# Designing a minibinder against a bacterial secretory lipase

Target, a bacterial secretory lipase: MLLQGYTVNLPDVEGQTAEFAAGPAYGQYTLDSLRAAYNSPKAGLNKNTKTAMLGYSGGAIATNWAAQLAPTYAPDVNKNLVGATEGGVLVALAHNLNYISGTPIWAGVAAMAIKGVARALNLDFTPYLNAKGVELFKKIDAASITEGFIMGSGVKWEDIAKPEYANPNRIQIFVDTVNKVNMGQYGSPTIPLQIAQGATGVLEGTPGVGVGDGVMIAGDVRAIAKHFCASGTQVQYTEHYLLGHVGTTLAWYPGALSWINDRFAGKTAPNNCASIAAGNSLAPEVLAP

Starting binder: DRKVLTLFIDKFTVALLRILFGVDDDDDEAVIEKFVRIIASYLKKNDNDDGDVRILFYSSRRS

Predicted starting complex, target first:
Amino acid sequence: MLLQGYTVNLPDVEGQTAEFAAGPAYGQYTLDSLRAAYNSPKAGLNKNTKTAMLGYSGGAIATNWAAQLAPTYAPDVNKNLVGATEGGVLVALAHNLNYISGTPIWAGVAAMAIKGVARALNLDFTPYLNAKGVELFKKIDAASITEGFIMGSGVKWEDIAKPEYANPNRIQIFVDTVNKVNMGQYGSPTIPLQIAQGATGVLEGTPGVGVGDGVMIAGDVRAIAKHFCASGTQVQYTEHYLLGHVGTTLAWYPGALSWINDRFAGKTAPNNCASIAAGNSLAPEVLAP
Amino acid sequence: DRKVLTLFIDKFTVALLRILFGVDDDDDEAVIEKFVRIIASYLKKNDNDDGDVRILFYSSRRS
């Protein structure tokens, strides 16, 4: 007996622990999970099964990396991809860590992101932390994500780093790490993309009118969208200038599902590349003296 | 059918969904399932498909 309709694939991109913001590894795990699905004894699935991808926030990181890497890492999967839709994308980790530092809701994400990336890359940031920072990182290891938000509320990097490392760009492994997960340093998808981004992070307590959604930076998302546009990628970019990170989820998902249905139906992908405003620089971080 | 939708939900996305659903005590799988059911309902309605939406889980590498 065969089930009809969609098959929903839910890859566990974080593994046993939150390897949150691990960058290219998310994309690789995602593409590997699709290979496994195509080769598993599943009704109606094979190596030619049409596939769409979607994700928001952390899921958008995985979605975008999978789309960027598919042409080179998994051309066998890429040929089946009809499109990807995403919202709330983390493009340049160093920018996001600075943006959310000291904020009431999202500051804890900075510590969790550093811990996750450090774990994924087998790195140790302990030598750069003061006593408060060491204790915070220990507590985050045992905490849920929600507990991490509470523990990290209002925390600035300067409060948890040794004074000589108040500028994190003085830390070699920090610079190396954030550059490895900078989407601006990689190629472009060959498939259509739909990208949503909030722009009113002040609703979530993050300073900067029009800078971002509270955790993700609108100028960085515009920059990566324009990077893809320059390579010929079909991009539909929407910036929700009245919404934050949480609220943009609700604005995104219904249109995302409609957009996906259009990709499966073979309809021409909408493209507004010409009207995307200028974005931020995505140049690599440089070790500070 | 022959369509695959890959939905990426990590722990950060689960935390976001908890806020949206107004739940705190559900385990991660329950929160994910709730969102998947919303998506499935939407896809079923828009695709005019009488069949079920299959949910395929794939665990990432374990250490």

All structures and outcomes described here are computed predictions that have not been checked by measurement.

## Trial 1: S60A

Problem: Binder loop residue S60 only grazes target D12. What does S60A do?

Solution: Predicted binding is unchanged, so serine stays. Alanine grazes D12 too, suggesting that the hydroxyl contributes little.

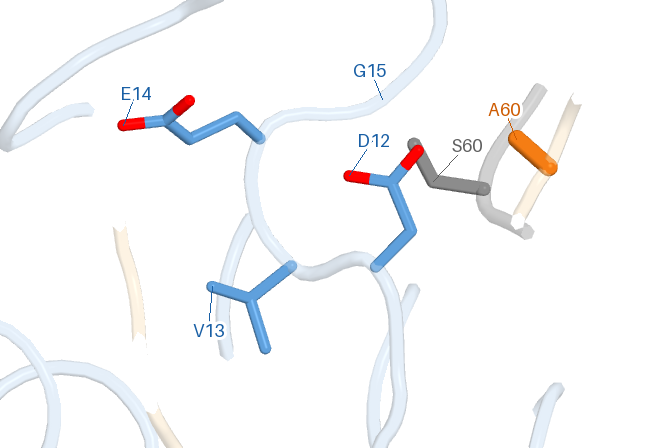
S60A, with the old side chain gray, the new one orange, and target D12, V13 and E14 blue. In every panel, a dashed line is a polar contact in that particular model; the discussion ignores those that don't recur across predictions.

## Trial 2: L7F

Problem: In the binder's first strand, L7 touches target L10 and L54 and pairs backbones with N9. How does L7F fare?

Solution: The modelled interaction gets weaker, and leucine stays. Phenylalanine meets target L54 and G55 but loses L10 and N9, so the ring probably disturbs strand pairing.

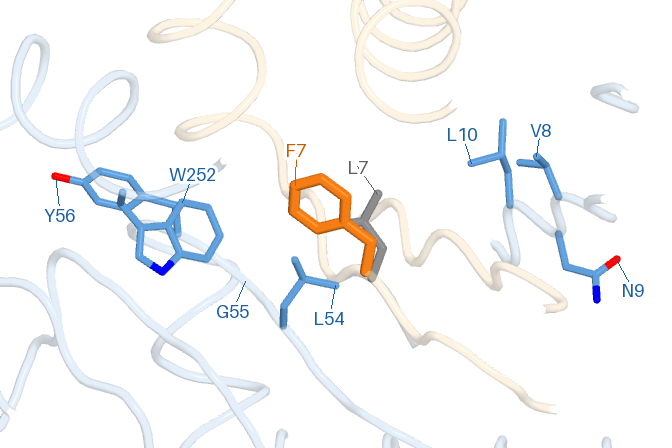
L7F beside target N9, L10, L54 and G55.

## Trial 3: R2Y+S63D

Problem: Near the binder's ends, R2 brushes target G44, T49 and K50, while S63 brushes target Q16. What follows from R2Y+S63D?

Solution: Predicted binding holds level, and neither is kept. Tyrosine rests against target G44 and aspartate skims D12; both positions seem peripheral.

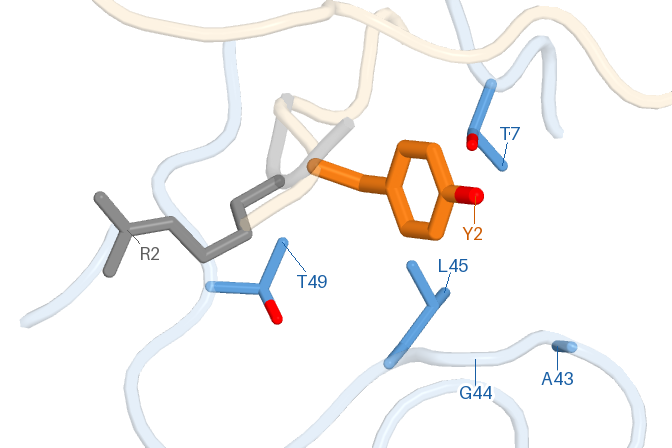
R2Y near target G44, L45 and T49.

## Trial 4: F8N

Problem: F8, in the binder's first strand, sits among target P11, T30, M53, G59, A62 and T63. What happens with F8N?

Solution: This substitution is expected to enhance affinity greatly and gives the best design so far. Asparagine hydrogen-bonds to target T30 and T63 while preserving the backbone pairing with L54. Its compact amide likely satisfies hydroxyls that the ring could only cover.

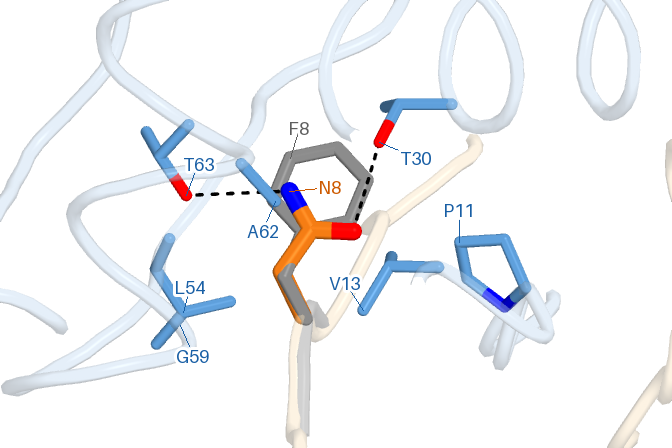
F8N among target T30, G59, A62 and T63.

## Trial 5: D1M+L56Y

Problem: The binder's terminal D1 skims target Q4 and G5, and its second-strand L56 touches target T7, A37 and A43. What does D1M+L56Y change?

Solution: The modelled interaction is about as strong, and the pair is dropped. Methionine makes only glancing contacts. Tyrosine retains target A37 and backbone bonds to V8 and L10, which may matter more than the side chain.

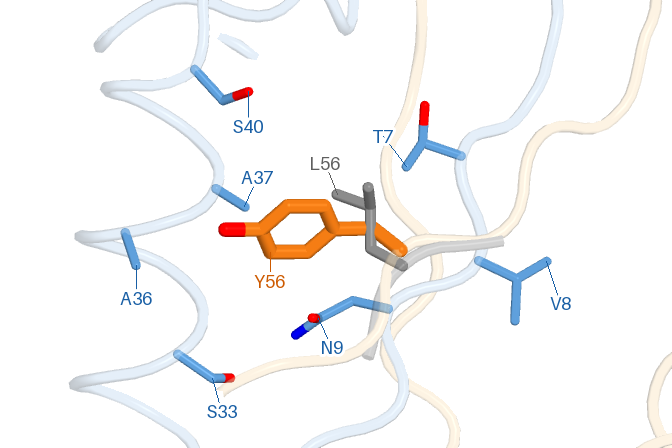
L56Y near target T7, V8 and A37.

## Trial 6: D10R

Problem: Binder loop residue D10 hydrogen-bonds to target Y26, touches G58 and lies near the like-charged E14. How does the charge reversal D10R turn out?

Solution: Predicted binding is sharply reduced, so aspartate stays. Arginine touches target Q16, Y26 and G58 without the hydrogen bond, and binder K11 loses target E14 and F20. Local fit apparently outweighs charge repulsion.

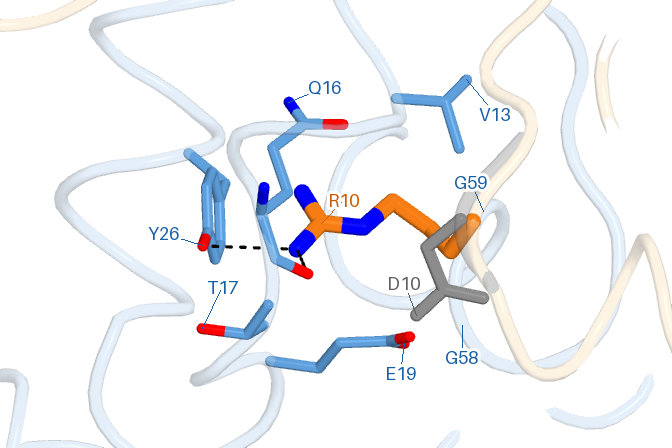
D10R beside target Q16, Y26 and G58.

## Trial 7: F12I+L20K

Problem: On the binder's first helix, F12 nestles among target F20, W106, V109, I145, F149, V215 and H245, while binder L20 meets target V246, T249 and L250. What comes of F12I+L20K?

Solution: The pair is expected to reduce affinity and is discarded. Isoleucine retains only target F20, I145 and F149; lysine touches L250 and hydrogen-bonds to Y253. Lost hydrophobic packing at either site could be responsible.

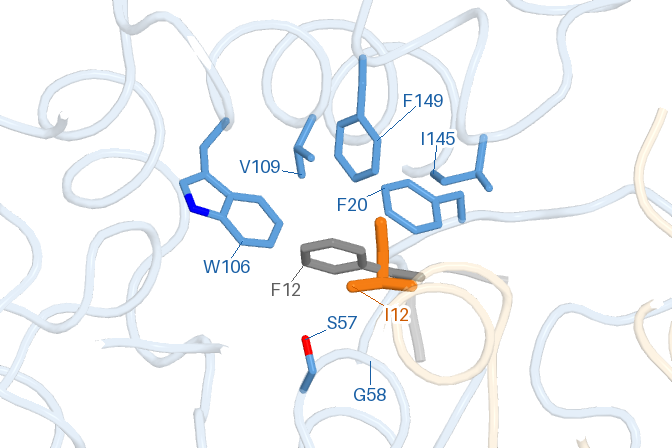
F12I among target F20, W106, I145 and F149.

## Trial 8: N8R+D52L

Problem: Binder N8 bridges target T30 and T63, and binder loop residue D52 pairs backbones with target Y6. How does N8R+D52L compare with the best design so far?

Solution: The modelled interaction gets much weaker, and neither is adopted. Arginine bonds to target T30 but not T63, leucine finds no steady partner, and the binder shifts. Arginine may be too long for the pocket, though its effect is not isolated.

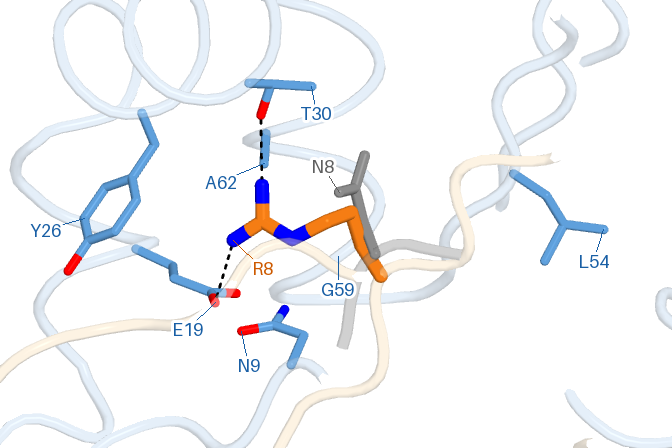
N8R near target N9, T30, G59 and A62.

## Trial 9: S60R

Problem: The binder's loop residue S60 now rests against target Y29. What effect does S60R have?

Solution: Predicted binding is essentially unchanged, and serine remains. Arginine adds a salt bridge to target D32, perhaps offset by the cost of desolvating and ordering a flexible side chain.

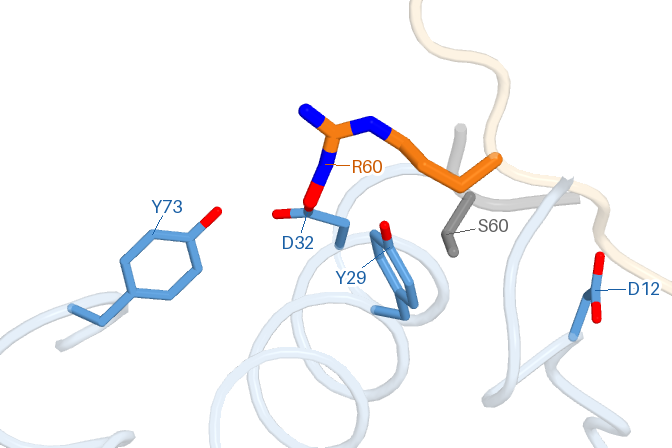
S60R beside target Y29 and D32.

## Trial 10: V36A+I39S

Problem: On the binder's second helix, V36 touches target L10 and I39 touches target L257. What results from V36A+I39S?

Solution: Predicted binding is improved, and both join F8N in the best design so far. Alanine contacts target V8 and L10, while serine hydrogen-bonds to Y253. Smaller side chains may let the helix settle closer, but neither can be credited alone.

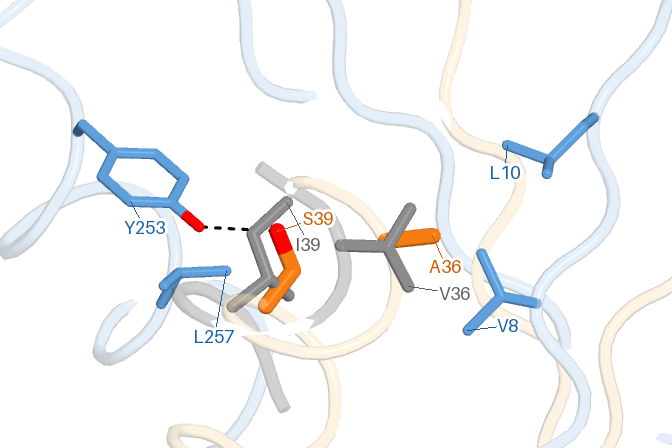
V36A+I39S with target V8, L10, Y253 and L257.

## Trial 11: K3M

Problem: K3, in the binder's first strand, lies against target Y6 and F264 and pairs backbones with G5 and T7. What does K3M do?

Solution: The modelled interaction weakens, so lysine stays. Methionine keeps the same contacts, which leaves the result unexplained locally. The missing charge may matter, as may binder Y42 losing its bonds to target P254 and S258.

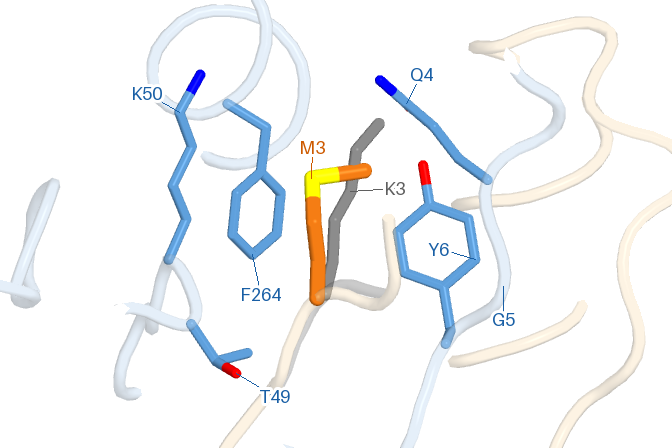
K3M beside target G5, Y6 and F264.

## Trial 12: K3S+Y58W

Problem: Binder K3 touches target Y6 and F264, and second-strand Y58 touches target P11, D32, S33 and A36. How does K3S+Y58W fare?

Solution: Predicted binding is reduced, and both are dropped. Serine preserves lysine's contacts; tryptophan trades target D32 for A37 and hydrogen-bonds to N9. These contacts offer no clear cause, though losing lysine's charge would fit K3M too.

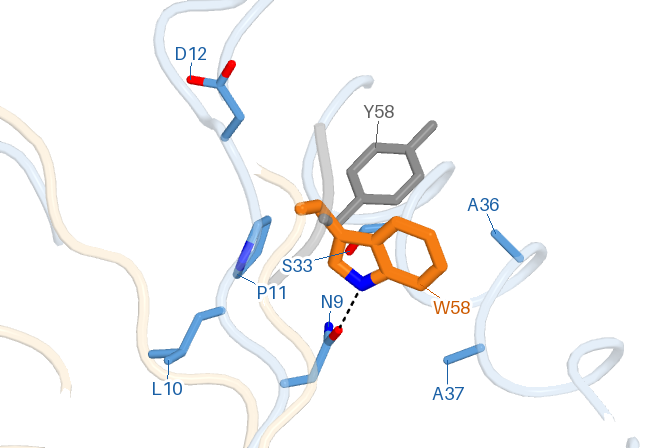
Y58W near target N9, P11, S33 and A37.

## Trial 13: K44V+D47L

Problem: K44 and D47, on the binder's second helix, both touch target Y6, and D47 hydrogen-bonds to it. What happens with K44V+D47L?

Solution: Affinity is expected to fall, so the pair is set aside. Valine has no stable target contact, and leucine touches Y6 without the hydrogen bond. A looser hold on that tyrosine is a plausible cause.

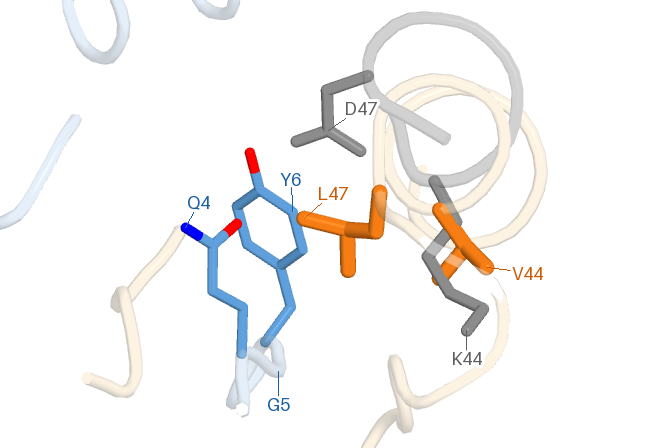
K44V+D47L near target Q4, G5 and Y6, with the old binder laid onto the new pose.

## Trial 14: S39W+D50M

Problem: The binder's helical S39 hydrogen-bonds to target Y253, and its loop residue D50 pairs backbones with target L2. What follows from S39W+D50M?

Solution: Predicted binding is greatly reduced, and neither is kept. Tryptophan presses against target L54 and Y253 without serine's hydrogen bonds, while methionine loses L2 and merely brushes Q4. Bulk at position 39 may unseat the helix, though D50M could contribute.

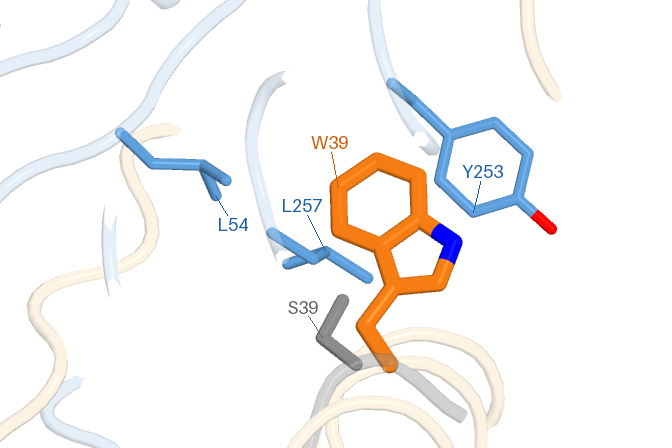
S39W among target L54, Y253 and L257.

## Trial 15: L56Y

Problem: Binder strand residue L56 still touches target T7, A37 and A43. What does L56Y do alone?

Solution: The modelled interaction stays about the same, and leucine is retained. Tyrosine contacts target N9, A37 and S40 and keeps the backbone bonds to V8 and L10, again suggesting a tolerant position.

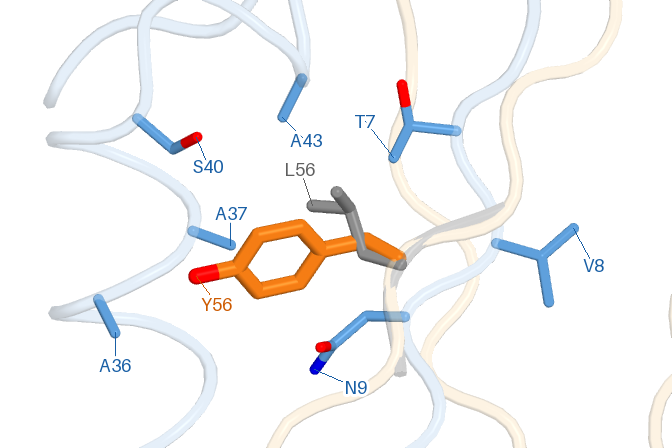
L56Y beside target N9, A37 and S40.

## What this target wants from a binder

The best design overall carries F8N+V36A+I39S, and its predicted binding is greatly improved over the start.

Final binder: DRKVLTLNIDKFTVALLRILFGVDDDDDEAVIEKFARISASYLKKNDNDDGDVRILFYSSRRS

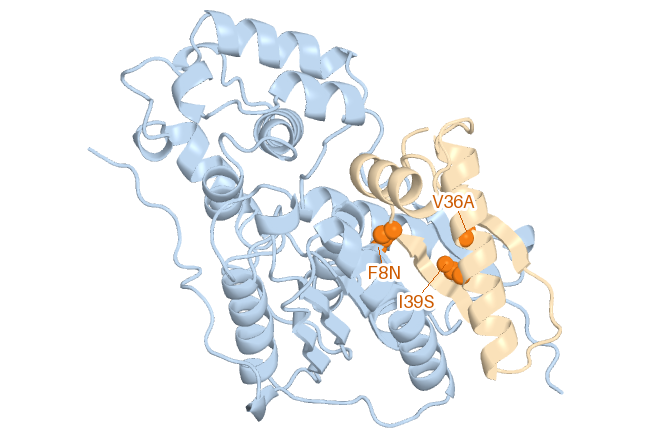
The final complex, with the target pale blue, the binder pale orange and the side chains of F8N+V36A+I39S as orange spheres.

The predictions favor a binder whose strands pair with the target's backbone around Y6 to D12 and K50 to L54. The clearest preference is at binder position 8, for a compact polar side chain that reaches both target T30 and T63. Leucine suits binder position 7, aspartate position 10 and lysine position 3. Paired substitutions also suggest keeping the binder's aromatic F12 and hydrophobic L20, small residues at 36 and 39 with a hydroxyl facing target Y253, and polar residues at 44 and 47 beside target Y6.

The predictions disfavor phenylalanine at binder positions 7 and 8 and arginine at 10, and probably also arginine at 8 and tryptophan at 39. The substitutions tried at 56, 60 and the chain ends make little difference to predicted binding.